# Side-chain replacements in a minibinder against ribosomal RNA methyltransferase H

A binder at this site had to cover nonpolar side chains spread over helices and loops while accommodating the backbone polar groups and charged residues among them. The target was ribosomal RNA large subunit methyltransferase H from Alphaproteobacteria, and the binder was a 63-residue miniprotein. All structures and effects described here were computed, and none was measured in a laboratory.

Target sequence: MRATSSSTSSARKSGTSTTSRRCGPPSCRSRKRTSRPADLLRIAICSIGRFGRGPERTLFDVYAKRLPWPLDLHELEDRKGGSDAERNRRENALLRERAADAQAVIALDERGRELDSRAFAAALGGFADAGRRDIAILVGGADGLDDETRAMADLTVSFGRLTWPHLIVRAMLAEQLYRAHTILTGHPYHRD

Starting binder sequence: DRERDQRLQNEAVRLALQAIRAKEKGDAARVREALEQLKKVDAPNGELLVYMAEFILEEAKAQ

The binder's first helix ran from the target loop at Arg161 to Pro165 across to the target helix bearing Pro55 and Leu59. Its third helix lay against target residues including Val62, Tyr63, Arg66 and Tyr189. Each design was made from, and compared with, the best sequence up to that point, called the parent sequence.

## 1. Tyr51→Arg

Tyr51, in the binder's third helix, rested on target Tyr189 and hydrogen-bonded to its backbone. With arginine there, the modelled interaction got stronger, and the replacement was carried forward. Arg51 kept both contacts but lay near the like charges of target Arg179 and Arg191, so the contacts did not explain the gain.

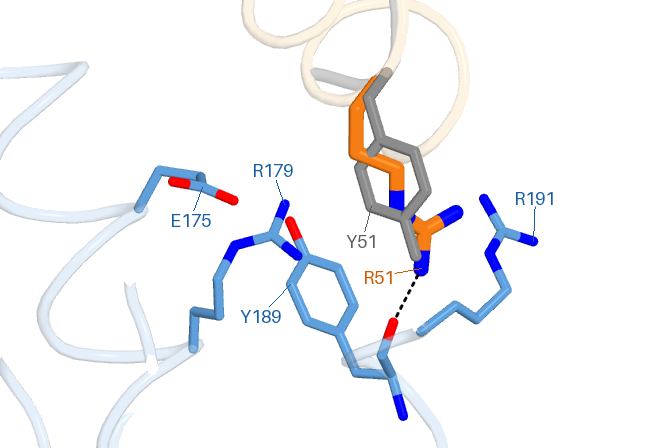
Tyr51→Arg, with the old side chain in gray, the new one in orange, and target Glu175, Arg179, Tyr189 and Arg191 in blue. Here and below, any dashes link polar atoms that lie close in one sampled model; the text counts only contacts that most of the models share.

## 2. Gln6→Glu

Gln6, in the binder's first helix, touched target Leu162 and Thr163 and hydrogen-bonded to the Thr163 backbone. The glutamate design was predicted to bind far worse. Glu6 only grazed Leu162, and binder Arg2 and Arg51 also lost their bonds to the target backbone. This wider loss of anchoring may have mattered more than the new charge itself.

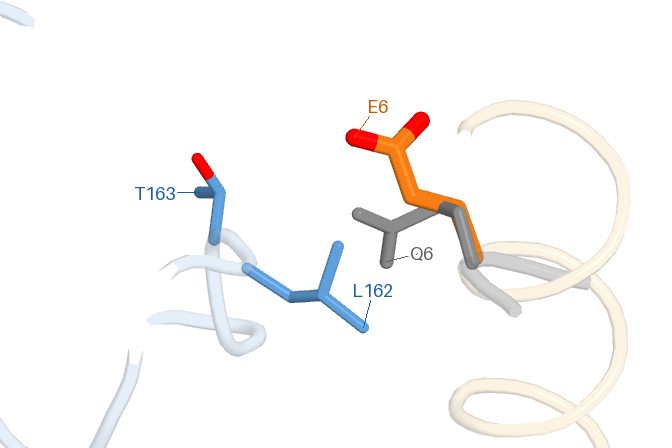
Gln6→Glu beside target Leu162 and Thr163.

## 3. Arg2→Gln

Binder Arg2 hydrogen-bonded to the backbone of target Arg161, close to that residue's positive charge. Glutamine left predicted binding about the same and was not retained. Gln2 made only marginal contact with target Arg161 and Leu162, so relief of charge repulsion may have offset the lost bond.

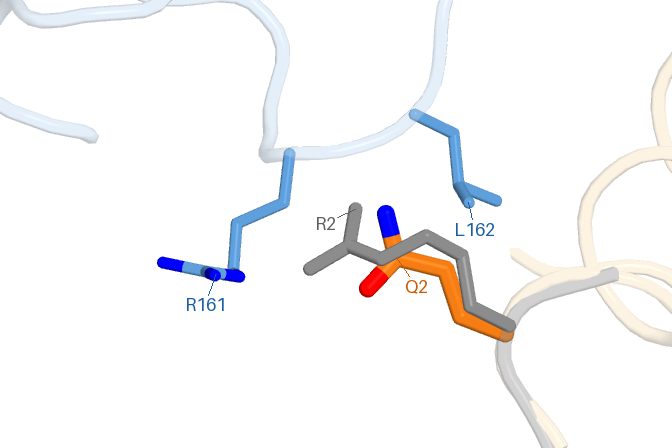
Arg2→Gln with target Arg161 and Leu162.

## 4. Gln9→Val

Binder Gln9 lay against target Leu162 and Trp164 and formed a hydrogen bond with the Thr163 backbone. Valine made the design a poorer predicted binder. Val9 reached only Trp164, while binder Gln6 lost touch with target Leu162 and binder Arg51 with target Tyr189. A short side chain unable to hydrogen-bond probably held the loop less securely.

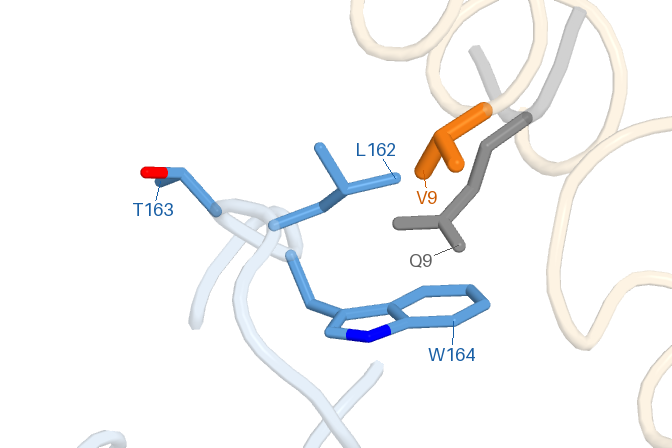
Gln9→Val with target Leu162, Thr163 and Trp164.

## 5. Ile20→Tyr

Farther along the binder's first helix, Ile20 sat against target Pro55, Thr58 and Leu59. Tyrosine was predicted to impair binding. It kept Pro55 and Thr58 but lost Leu59, suggesting that the large, rigid ring could not settle into this compact patch.

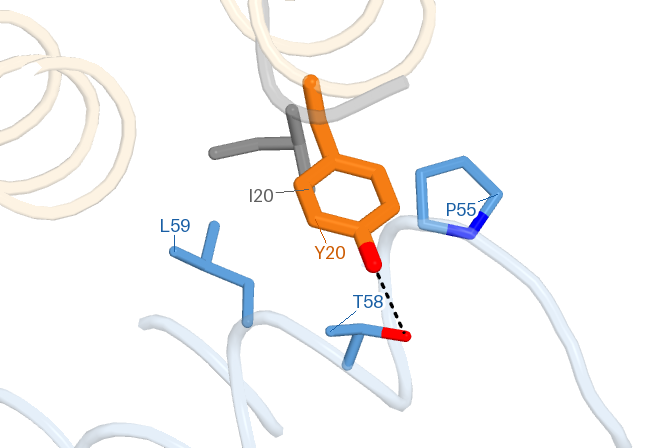
Ile20→Tyr beside target Pro55, Thr58 and Leu59.

## 6. Gln9→Trp

Tryptophan replaced binder Gln9, which contacted target Leu162 and Trp164 and bonded to the Thr163 backbone. The modelled interaction became much weaker. Trp9 touched both side chains but lacked the hydrogen bond, and binder Val13, Asn45 and Leu49 all separated from target Trp164. As with valine, the missing bond was a likely cause, here perhaps compounded by crowding.

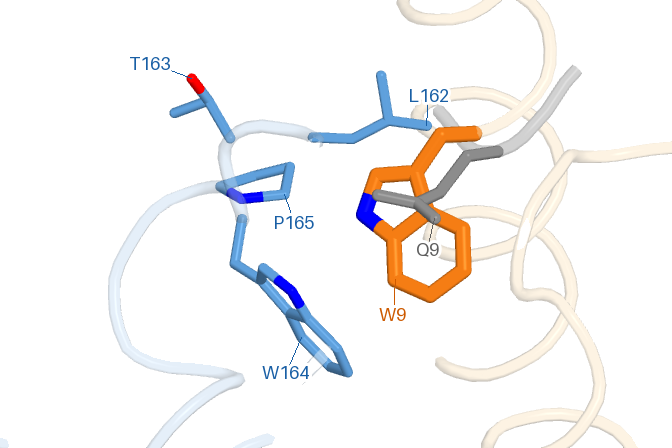
Gln9→Trp with target Leu162, Thr163, Trp164 and Pro165.

## 7. Ile20→Val

Valine removed one carbon from binder Ile20, which faced target Pro55, Thr58 and Leu59. This design was predicted to bind far better and became the parent sequence. Val20 touched the same residues, so the contacts alone did not account for the gain. The smaller nonpolar group may have let the helices seat more comfortably.

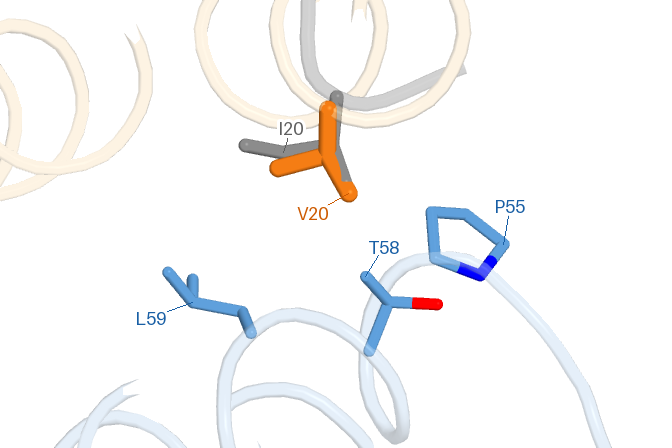
Ile20→Val with target Pro55, Thr58 and Leu59.

## 8. Asn45→Val

Asn45, in the loop before the binder's third helix, leaned on target Trp164. Valine gave a much poorer predicted binder. Val45 still met Trp164, but binder Leu49 no longer did, and binder Leu48 lost target Met172. Branching next to the backbone may have distorted the loop and the start of the helix.

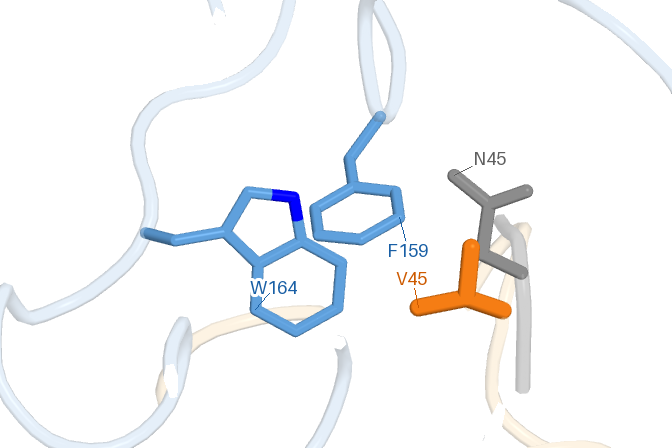
Asn45→Val near target Phe159 and Trp164.

## 9. Ile56→Met

In the binder's third helix, Ile56 contacted target Leu59 and Val62. Methionine had no clear effect on predicted binding and was not kept. Met56 held the same partners, while binder Val13 gained target Ile168 and binder Glu24 lost its packing against target Thr58. Either nonpolar side chain seemed able to cover this patch.

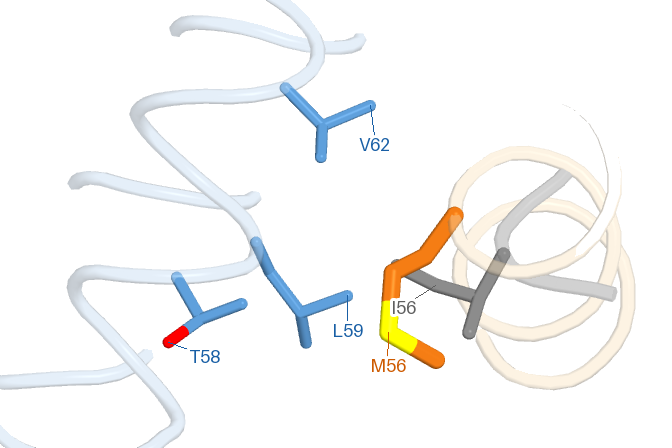
Ile56→Met beside target Thr58, Leu59 and Val62.

## 10. Leu17→Trp

In the parent sequence, Leu17 of the first helix touched target Pro55, Glu56 and Ile168. Tryptophan was predicted to impair binding severely. Trp17 kept these partners and added target Leu59, although binder Glu59 lost target Val62. The added contact was no sign of a better fit, and the ring was possibly too bulky.

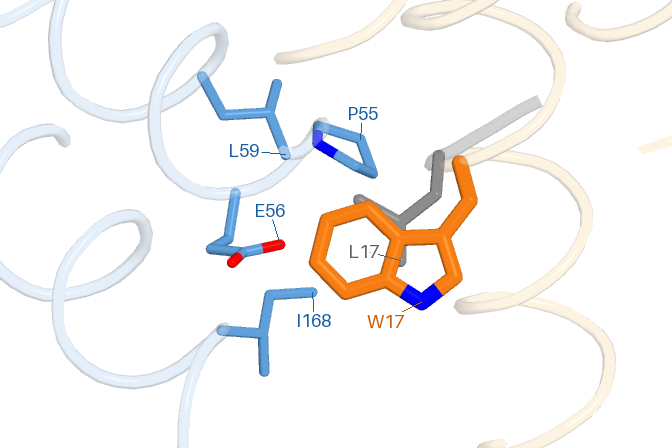
Leu17→Trp with target Pro55, Glu56, Leu59 and Ile168.

## 11. Val20→Asn

Binder Val20, lying on target Pro55, Thr58 and Leu59, was exchanged for a polar residue of similar size. The modelled interaction got far weaker. The binder shifted, Asn20 retained only Leu59, and binder Gln6, Arg21 and Arg51 each gave up an interaction with the target. Burying an amide against this largely nonpolar patch was probably costly.

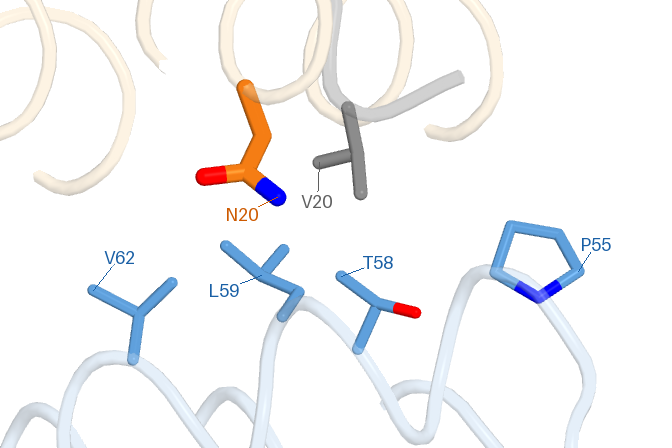
Val20→Asn with target Pro55, Thr58, Leu59 and Val62.

## 12. Leu17→Val

This replacement shortened binder Leu17, which spanned target Pro55, Glu56 and Ile168. The design was predicted to bind worse. Val17 reached only Pro55, although binder Val13 picked up Ile168. Together with the tryptophan result, this suggested that the position suited a side chain of intermediate size.

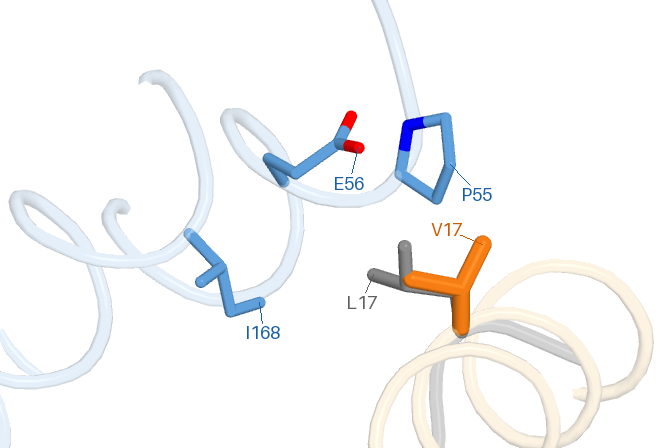
Leu17→Val beside target Pro55, Glu56 and Ile168.

## 13. Lys23→Tyr

Lys23, late in the binder's first helix, had no persistent contact with the target. Tyrosine was predicted to improve binding and joined the parent sequence. Its ring lay against target Thr58 and Val62, plausibly extending the buried surface beside binder Val20. Binder Val13 also reached target Ile168, and binder Glu47 formed a salt bridge with target Arg179.

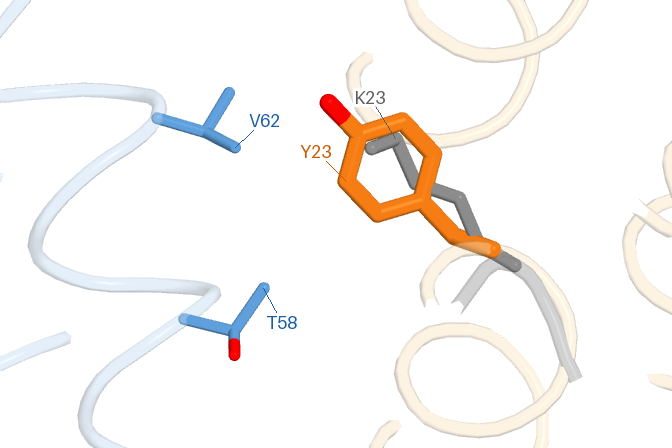
Lys23→Tyr with target Thr58 and Val62.

## 14. Gln6→Glu

In the new parent sequence, Gln6 still touched target Leu162 and Thr163 and bonded to the Thr163 backbone. This time glutamate left the modelled interaction essentially unchanged, and glutamine stayed. Glu6 preserved the backbone bond and the Leu162 contact, although binder Glu47 lost its salt bridge. The contrast with design 2 suggested that the intervening replacements had made the interface more tolerant.

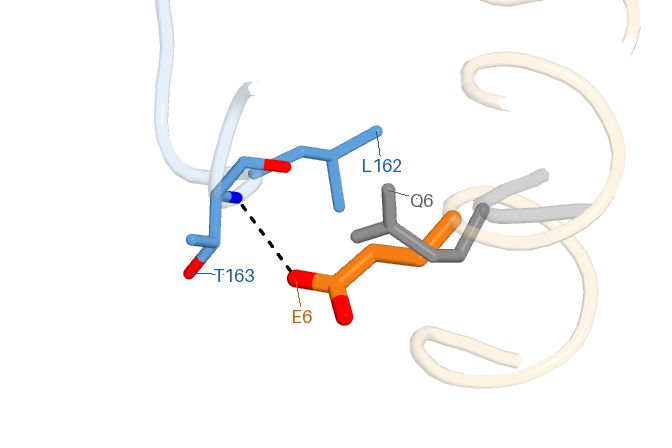
Gln6→Glu with target Leu162 and Thr163.

## 15. Asn45→Tyr

Tyrosine took the place of binder Asn45, the loop residue against target Trp164. Predicted binding was comparable, so the parent sequence stood. Tyr45 contacted target Glu114, Phe159, Gly160 and Trp164, hydrogen-bonding to Glu114 and the Gly160 backbone, and binder Glu54 paired with target Arg191. Contacts lost by binder Asp5, Glu47 and Leu49 may have cancelled these gains.

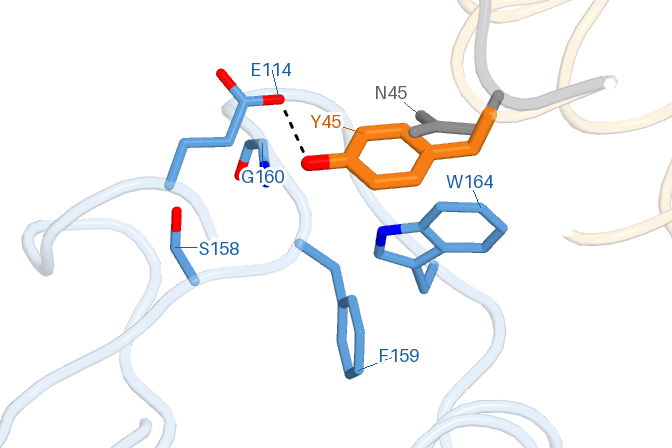
Asn45→Tyr among target Glu114, Ser158, Phe159, Gly160 and Trp164.

## 16. Leu48→Lys

Leu48, in the binder's third helix, rested against target Met172 and Glu175. The lysine design was predicted to bind about equally well and was not carried forward. Lys48 found no stable partner on the target, and the salt bridge from binder Glu47 disappeared, implying that neither the leucine contacts nor that bridge contributed much.

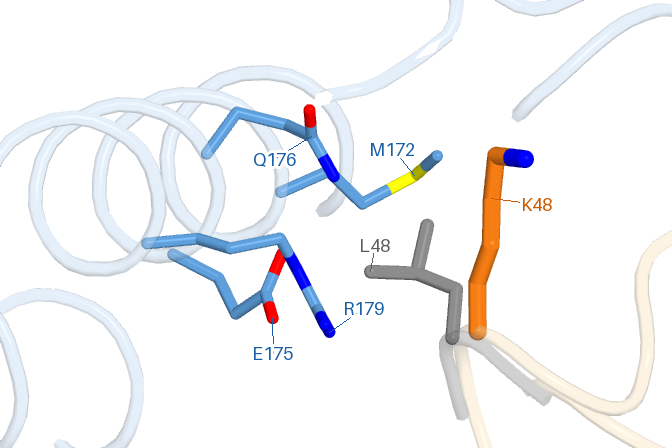
Leu48→Lys near target Met172, Glu175, Gln176 and Arg179.

## 17. Asn10→Asp

Asn10, in the binder's first helix, only brushed target Thr163. Aspartate made little difference to the modelled interaction and was not adopted. Asp10 remained just as peripheral, which probably explained the tolerance for its charge. A salt bridge appeared between binder Glu54 and target Arg191 without evident benefit.

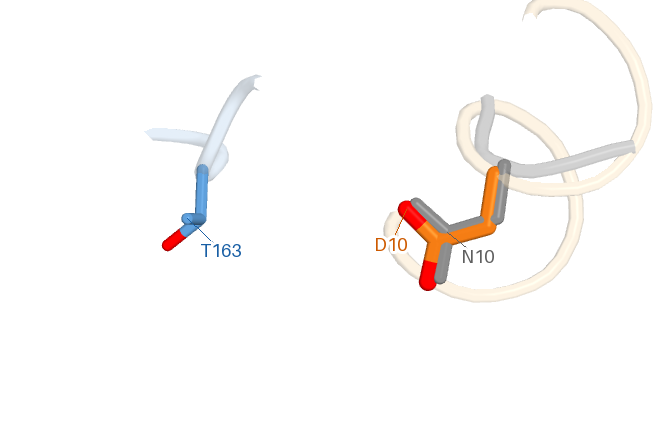
Asn10→Asp beside target Thr163.

## 18. Arg51→Tyr

Binder Arg51, which lay on target Tyr189 and bonded to its backbone, was returned to tyrosine. Predicted binding held roughly level, and arginine was kept. Tyr51 touched target Arg179, Tyr189 and Arg191 and bonded to the Arg191 backbone. Binder Glu54 gained a salt bridge, binder Glu47 lost one, and binder Val13 left target Ile168. The advantage of arginine in design 1 therefore seemed to depend on the surrounding sequence.

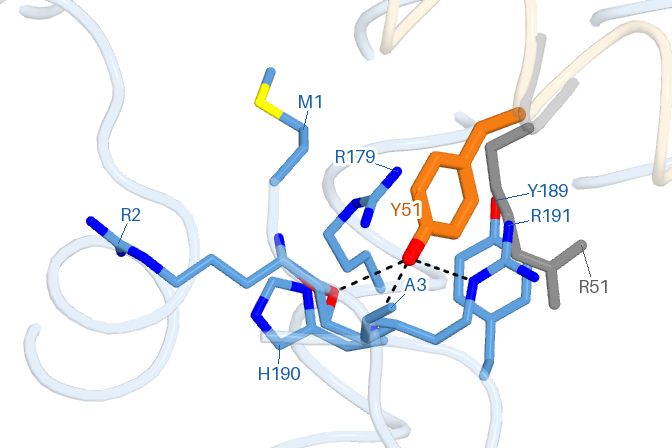
Arg51→Tyr with target residues including Arg179, Tyr189, His190 and Arg191.

## The final design and the site's preferences

The best sequence overall was design 13, which carried Ile20→Val/Lys23→Tyr/Tyr51→Arg. It was predicted to bind far better than the starting sequence, and its interface was modelled with confidence.

Final binder sequence: DRERDQRLQNEAVRLALQAVRAYEKGDAARVREALEQLKKVDAPNGELLVRMAEFILEEAKAQ

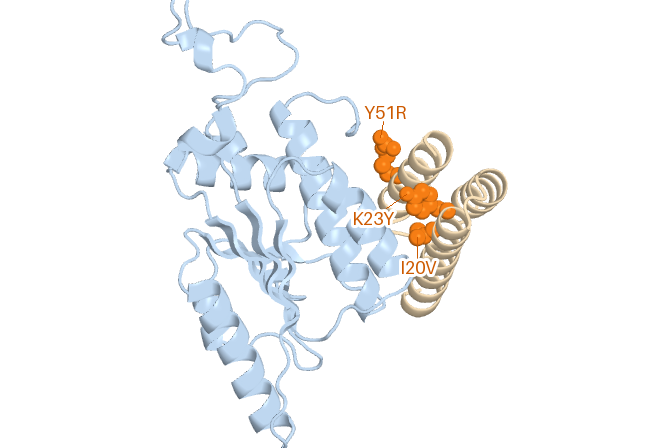
The final complex, with the target in pale blue, the binder in pale orange, and side chains that differ from the start as orange spheres.

Against the target helix from Pro55 to Val62, the predictions favored closely matched sizes: leucine at binder position 17, a small nonpolar valine at 20 and tyrosine at 23. At the target loop, they favored polar side chains bonded to the Thr163 backbone, with glutamine preferred at binder position 9 and the safer choice at 6.

On the binder's third helix, position 56 accepted isoleucine or methionine, and position 51 ultimately accepted arginine or tyrosine. Binder Met52 and Phe55 covered the surface around target Tyr63, and binder Glu59 paired with target Arg66, although none of these was varied.

The predictions disfavored large rings at binder positions 9, 17 and 20, valine at 9, 17 and 45, and a polar amide at 20. Overall, they rewarded well-fitted nonpolar packing and intact hydrogen bonds to the target's Thr163 backbone more consistently than extra contacts or peripheral salt bridges.